# A nanobody against the helical face of ComFB

The site on ComFB, a competence protein from Bacillales, poses a problem of mixed chemistry. Its helices present leucine and isoleucine, which favor burial, beside glutamate, lysine and arginine, which need water or polar partners. A neighboring loop adds a histidine. A binder has to cover the nonpolar surface without stranding the charges.

Target sequence: MPIYNVMEEIVKNVLDENIEQLHLSCTCKRCRNDILAISLNKLPPHYIVNKDSSPYIRAAYTADRQGATNILSTVIQAAEIVAKNKRCGN

Starting nanobody (VHH): QVQLVESGGGLVQPGGSLRLSCAASGSIQPPALMGWYRQAPGEQRESVASMLRYGAEYYADSVKGRFTISRDNAKNTVALQMNSLKPEDTAVYYCHALVIEFVRLERYWGQGTQVTVSS

Structure prediction before any mutation:
Amino acid sequence: MPIYNVMEEIVKNVLDENIEQLHLSCTCKRCRNDILAISLNKLPPHYIVNKDSSPYIRAAYTADRQGATNILSTVIQAAEIVAKNKRCGN
Amino acid sequence: QVQLVESGGGLVQPGGSLRLSCAASGSIQPPALMGWYRQAPGEQRESVASMLRYGAEYYADSVKGRFTISRDNAKNTVALQMNSLKPEDTAVYYCHALVIEFVRLERYWGQGTQVTVSS
Repeated sequence: MPIYNVMEEIVKNVLDENIEQLHLSCTCKRCRNDILAISLNKLPPHYIVNKDSSPYIRAAYTADRQGATNILSTVIQAAEIVAKNKRCGN
Repeated sequence: QVQLVESGGGLVQPGGSLRLSCAASGSIQPPALMGWYRQAPGEQRESVASMLRYGAEYYADSVKGRFTISRDNAKNTVALQMNSLKPEDTAVYYCHALVIEFVRLERYWGQGTQVTVSS
């Protein structure tokens, strides 16, 4: 029976919504995945068994002002780390 | 509410240098991004240079090698060293910041400072 980390979708959405404003030197698939991985490793996971619960949990995270700020800050920091140490060869 | 105050513009001859400075107030943490846009008469505002909180830099192709951006996070300031200035660099330069507010990045602008490169 699969389990799901709700943070994966939250972090991906945060990156996708903000990445263009950051003027990163590379936004290829590898760099985006590196940013996601670094971000997820710095954030507490939120595992669920029933994927139908995911929308409610995501809404709770976006309503939590400090939590939402922390997620965005973490993603931006990860983006900066990747921009300084690209692994995509571009 | 974040406020941005620019200084350092003026009139300079071609080949000269200017240093722009901008201070952000009203933000407890350093902005996620600080930088500079410019707008010449009759043209669209364009990005010139920016720096993320921990030093990742961006430069427009037209200024690479001539302009250098720097930040001081303790003072929430950004500076733009503009060397080898050309008449086409003549514009109003706007300080700009992206600040993390809740779920999104909020964009703030300074009032602008005039840079004129002319004989």

Numbering runs sequentially along each chain, without an antibody scheme. All structures and binding effects here are computed, and experiments would be needed to confirm them.

At the start, the binder's CDR1 rests against target Leu22 and Ile76. CDR2 hydrogen-bonds through its backbone to target Glu80 and Lys84 and also reaches His23. CDR3 spreads over target Asn18, Gln21 and the helical stretch from Arg65 to Ile76. Each mutation is made in the binder, and each variant is compared with the baseline, the best design up to that point.

## CDR2 beside target Glu80 and His23

Binding after Gly55Asp is predicted to be weaker. In the baseline, Gly55 of CDR2 makes a backbone hydrogen bond to target Glu80, whereas the variant cannot be placed reliably on the target. Aspartate would bring a negative charge near that glutamate, and any side chain may restrict a backbone shape that glycine adopts easily.

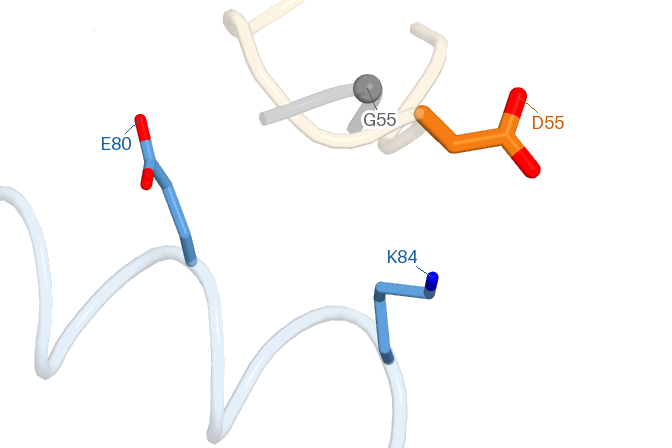
Gly55Asp near target Glu80 and Lys84, with the old side chain gray, the new one orange and target residues blue. Dashes in these pictures mark polar contacts in a single prediction; the text follows the consensus of the predictions, so the two can differ.

With Tyr54Ala on the binder, predicted binding is about level with the baseline. Alanine retains the backbone hydrogen bonds to target Glu80 and Lys84 and still sits against Glu80. This suggests that the main chain does the work here and the aromatic ring adds little. Tyr54 stays.

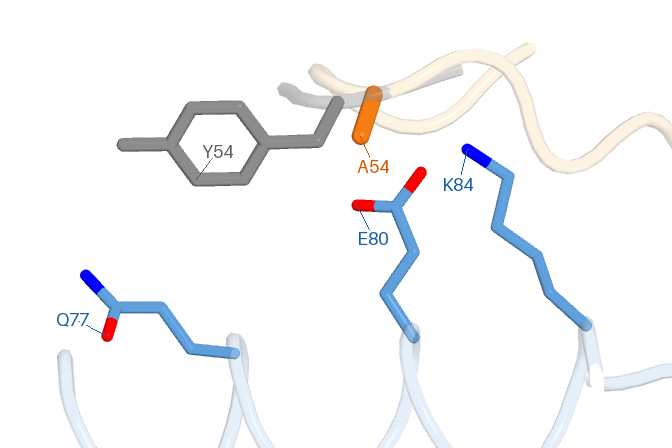
Tyr54Ala with target Gln77, Glu80 and Lys84.

The next variant carries Tyr58Lys, which appears in the model to leave binding essentially unaffected. Lysine lies against target His23 as tyrosine does, perhaps using its methylene chain in place of the ring. Binder Leu33 and framework Tyr37 also gain contact with His23, the latter by a hydrogen bond, but there is no net benefit and Tyr58 is kept.

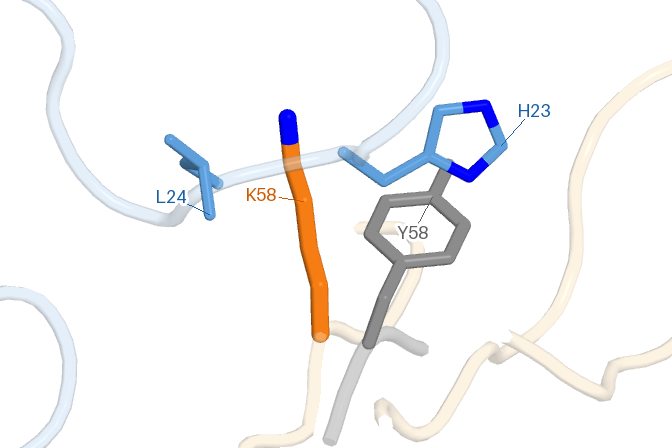
Tyr58Lys with target His23 and Leu24.

## CDR2 and CDR3 around the target's Asn18 to His23 stretch

Applied to the baseline, Ser50Tyr + Gly55Tyr + Leu105Ile is predicted to strongly disfavor binding. Beforehand, Ser50 grazes target His23, Gly55 bonds to Glu80, and Leu105 of CDR3 lies against Asn18 and Ile76. No dependable binding arrangement emerges for the variant. Large rings replacing small residues could crowd the interface, but the damage cannot be assigned to any one mutation.

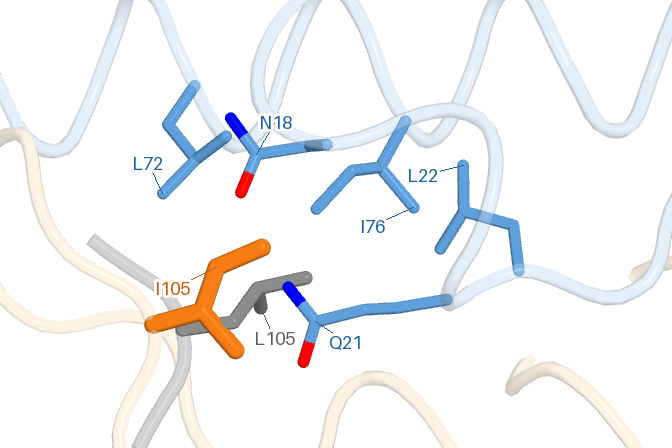
Leu105Ile, with the variant laid onto the earlier design's pose, beside target Asn18, Gln21, Leu22, Leu72 and Ile76.

Carrying Tyr58Ile alone, the binder falls far short of the baseline in predicted binding. Tyr58 leans on target His23, and with isoleucine the binder's position becomes uncertain. Since lysine is tolerated, aromaticity seems dispensable. Isoleucine is shorter than either and branches at the beta carbon, next to the backbone, so reach or shape may be the difficulty.

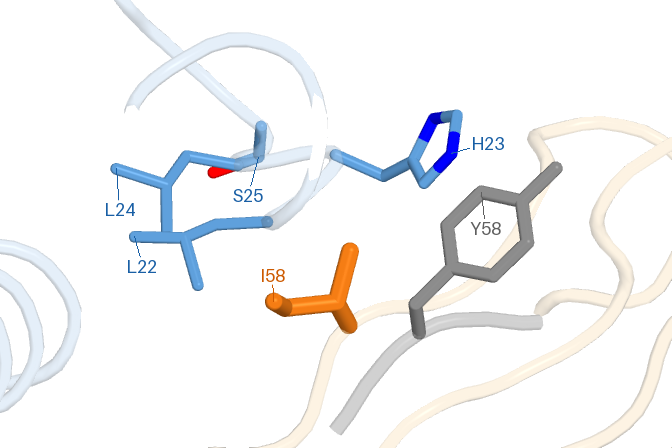
Tyr58Ile with target Leu22, His23, Leu24 and Ser25.

Binding after Leu105Val is computed to be much weaker. Leucine spans target Asn18 and Ile76, while the valine variant yields no trustworthy complex. Valine is also nonpolar, but it is shorter and beta-branched and may not fill the same space. The earlier variant containing Leu105Ile fits this reading without proving it. The starting design remains the baseline.

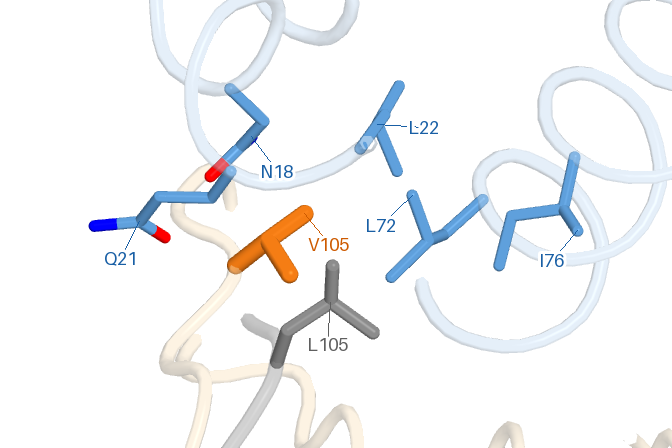
Leu105Val with target Asn18, Gln21, Leu22, Leu72 and Ile76.

## CDR2 between target Leu22 and Glu80

Leu52Met on the binder sends predicted binding up relative to the baseline. Leucine at this CDR2 position rests against target Glu80, and methionine keeps that contact while extending to Leu22. Its longer, flexible, unbranched chain plausibly bridges the two helices and covers more nonpolar surface. This variant becomes the baseline.

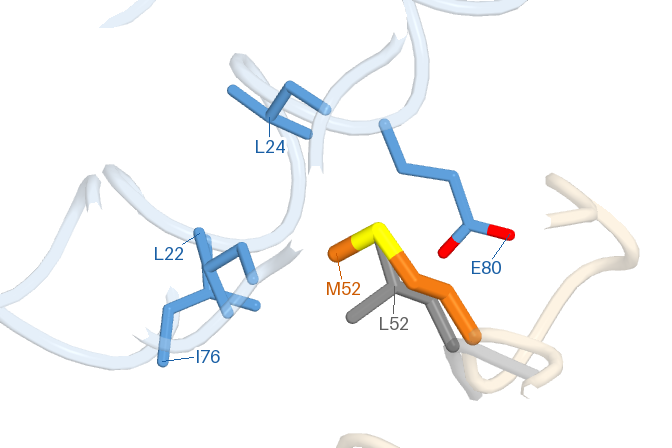
Leu52Met with target Leu22, Leu24, Ile76 and Glu80.

Modeled next is Met52Ile, which appears to impair binding severely. Methionine touches target Leu22 and Glu80, but the isoleucine variant has no well-defined place on the target. All three residues tried here so far are hydrophobic, so the likely distinction is geometric: isoleucine concentrates its bulk near the backbone and lacks methionine's reach. Met52 stays.

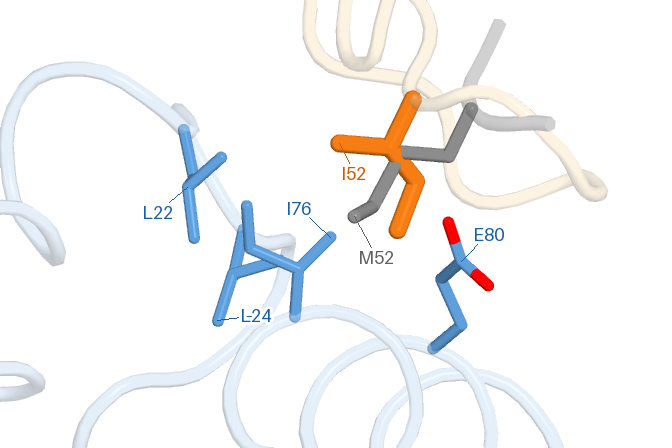
Met52Ile with target Leu22, Leu24, Ile76 and Glu80.

Introduced into the baseline, Arg53Ala + Tyr54Val + Arg104Gln is expected to disfavor binding heavily. Arg53 only brushes target Ser73 and Glu80, and Arg104 only brushes Asn18 and Leu72, while Tyr54 supplies backbone bonds to Glu80 and Lys84. The variant cannot be positioned with confidence. Valine might distort the loop, or the arginines might matter beyond their slight contacts, but these effects are not separable. The set is dropped.

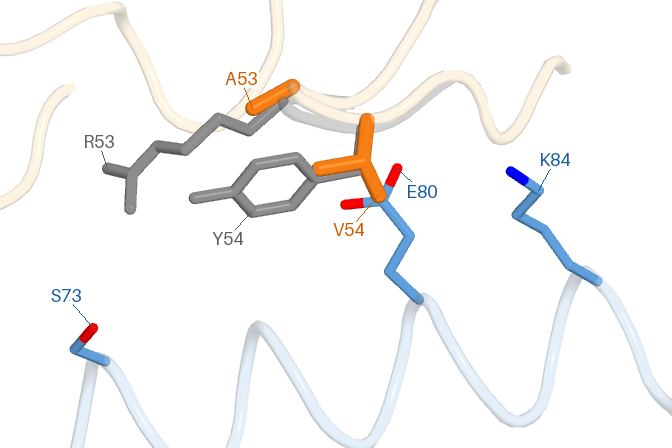
Tyr54Val and Arg53Ala with target Ser73, Glu80 and Lys84.

## CDR3 at target Thr69 and CDR1 at target Leu22

The binder carrying Val103Ala outperforms the baseline in predicted binding. Alanine preserves valine's contact with target Ala68 and adds a backbone hydrogen bond to Thr69. In CDR2, binder Arg53 also gains a backbone bond to target Glu80. The smaller side chain probably lets CDR3 settle closer to the helix. Ala103 joins Met52 in the baseline.

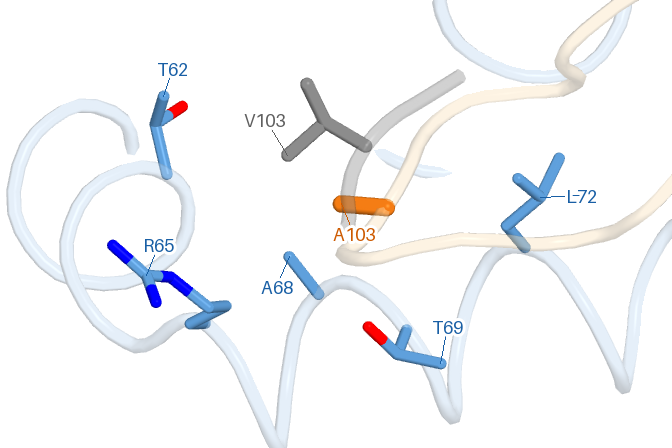
Val103Ala with target Thr62, Arg65, Ala68, Thr69 and Leu72.

Binding after Leu33Tyr is predicted to be far weaker. Leucine in CDR1 sits against target Leu22, and tyrosine touches both Leu22 and His23, while binder Arg53 loses its backbone bond to Glu80. The contacts alone do not explain so large a drop, though the bigger, more polar ring may fit this spot poorly. Leu33 is retained.

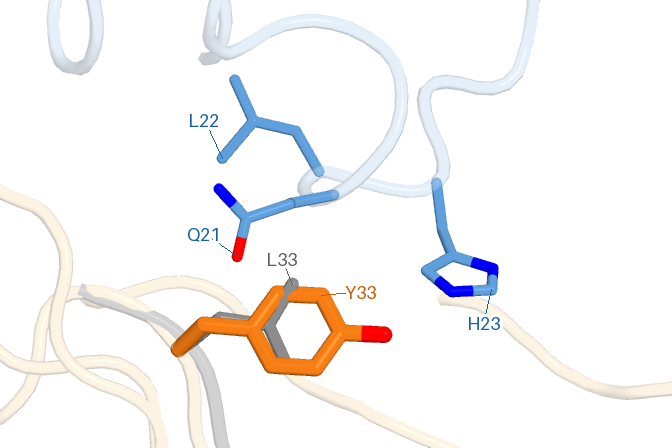
Leu33Tyr with target Gln21, Leu22 and His23.

## The CDR2 loop around target Glu80 and Lys84

With Ala56Thr on the binder, computed binding is down against the baseline. Threonine keeps alanine's backbone bond and close contact with target Glu80 and adds a side-chain hydrogen bond to it. However, contact with target Lys84 disappears, as does binder Arg53's bond to Glu80. A hydroxyl must shed water to bond at an interface, so it may not repay a disturbed fit. The baseline is unchanged.

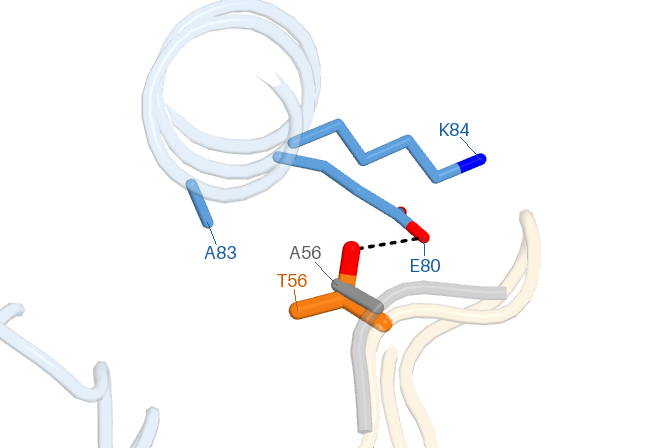
Ala56Thr with target Glu80, Ala83 and Lys84.

The model of Arg53Glu suggests that binding is about the same. Arginine's backbone bond to target Glu80 gives way to only a glancing contact from glutamate. Tolerance of a charge reversal implies that neither the positive charge nor this bond is decisive, so losing the bond is unlikely to explain the preceding setbacks by itself. Arg53 stays.

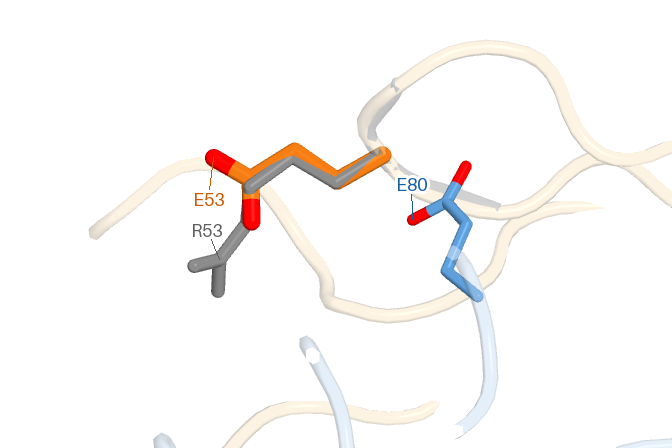
Arg53Glu with target Glu80.

Applied to the baseline, Tyr54His is predicted to be roughly binding-neutral. Histidine maintains the backbone bonds to target Glu80 and Lys84 and the close contact with Glu80. Binder Arg53 again loses its bond, at no evident cost. As with alanine, the main chain seems to matter most, and the mutation is not adopted.

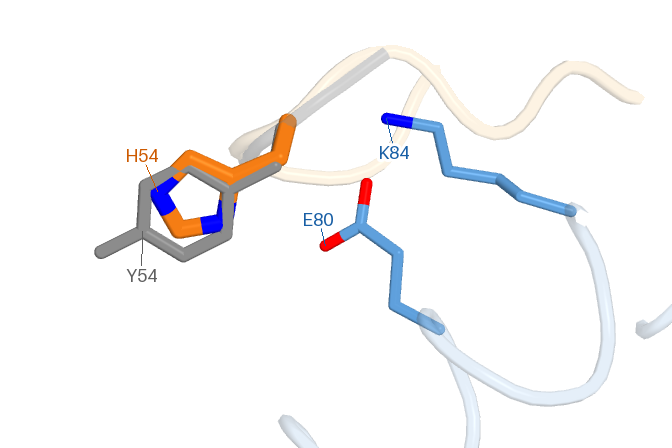
Tyr54His with target Glu80 and Lys84.

Bearing Met52Lys + Tyr54Glu + Tyr58Asn, the binder greatly underperforms the baseline in predicted binding. In the current baseline, Met52 rests against target Glu80, Tyr54 bonds to Glu80 and Lys84, and Tyr58 meets His23. The variant gives no credible docked structure. A charge near nonpolar surface at 52, an acid near Glu80 at 54 and a short side chain at 58 are all possible causes. None is carried forward.

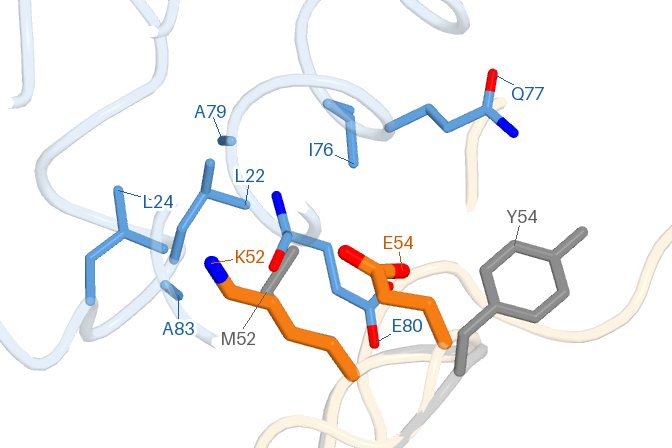
Met52Lys and Tyr54Glu, with the variant laid onto the earlier design's pose, beside target Leu22, Leu24, Ile76, Glu80 and neighboring residues.

Binding after Tyr54Leu is expected to be about the same. Leucine reproduces tyrosine's backbone bonds to target Glu80 and Lys84 and its contact with Glu80. Small, aromatic and aliphatic side chains thus all appear acceptable here, although valine and glutamate, seen only in unfavorable combinations, remain in doubt. Tyr54 is kept.

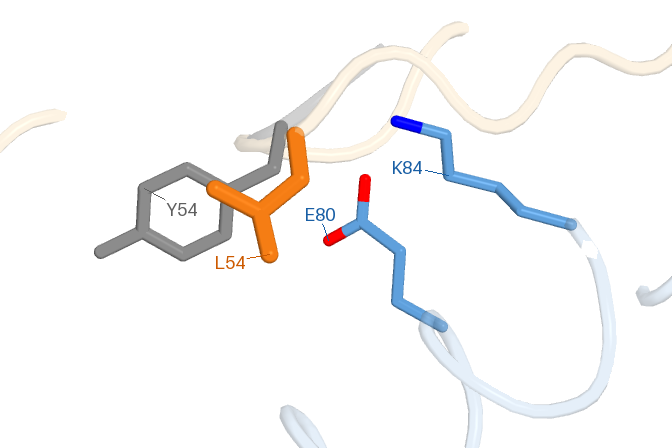
Tyr54Leu with target Glu80 and Lys84.

## CDR2 and CDR3 at target Glu80, Arg65 and Gln21

With Ala56Thr + Phe102Asp + Arg107Lys on the binder, predicted binding is up on the baseline. Phe102 of CDR3 lies against target Arg65, and aspartate turns that contact into a salt bridge. Lys107 settles against target Gln21, which arginine only skims. Thr56 again adds a hydrogen bond to Glu80 and gives up Lys84, while binder Ile100 and Leu105 lose contact with target Ile76.

Because Ala56Thr alone is unfavorable, the gain probably comes from the CDR3 mutations or from the combination. The salt bridge is an attractive explanation, but no variant isolates it. All three mutations are carried forward.

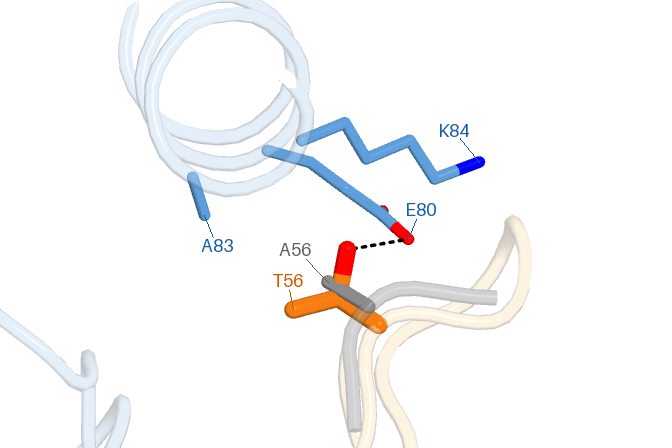
Ala56Thr with target Glu80, Ala83 and Lys84.

## The resulting complex

The best design overall is the starting nanobody with Leu52Met + Ala56Thr + Phe102Asp + Val103Ala + Arg107Lys. Its predicted binding is far better than the start's, and its interface is modeled with confidence.

Final sequence: QVQLVESGGGLVQPGGSLRLSCAASGSIQPPALMGWYRQAPGEQRESVASMMRYGTEYYADSVKGRFTISRDNAKNTVALQMNSLKPEDTAVYYCHALVIEDARLEKYWGQGTQVTVSS

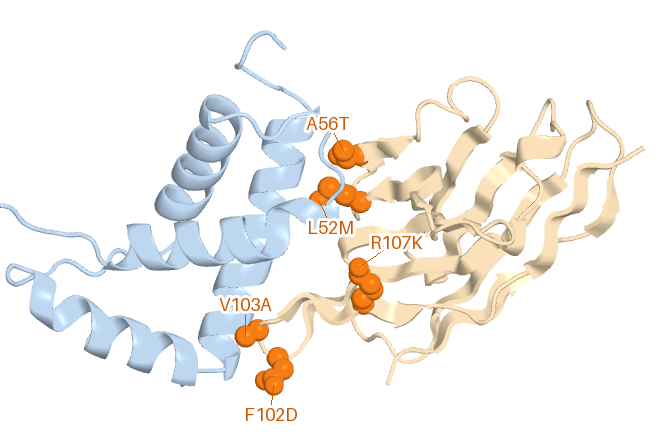
The whole final complex, with the target pale blue, the binder pale orange and side chains that differ from the start as orange spheres.

## What ComFB wants from a binder

The predictions favor a CDR2 whose backbone at positions 54 to 56 meets target Glu80, with position 54 also bonding to Lys84. Glycine is preferred at 55, whereas 53 and 54 tolerate different side chains. A long, flexible hydrophobe suits 52, where methionine can reach both target Leu22 and Glu80. Leucine at 33 covers Leu22, and tyrosine or lysine at 58 serves His23, which framework Tyr37 also hydrogen-bonds in the final model.

In CDR3, the predictions favor a small residue at 103, against target Ala68 and Thr69, and leucine at 105, beside Asn18. Binder Leu98 and Ile100, never varied, cover target Gln21 and the Leu72 and Ser73 surface, respectively. Aspartate at 102, opposite target Arg65, and lysine at 107, beside Gln21, are supported only as a set with Thr56.

The models argue against beta-branched replacements at 52, 58 and 105, aspartate at 55, tyrosine at 33 and threonine at 56 on its own. On this surface, predicted binding appears to depend more on side-chain shape and a well-seated backbone than on simply adding contacts.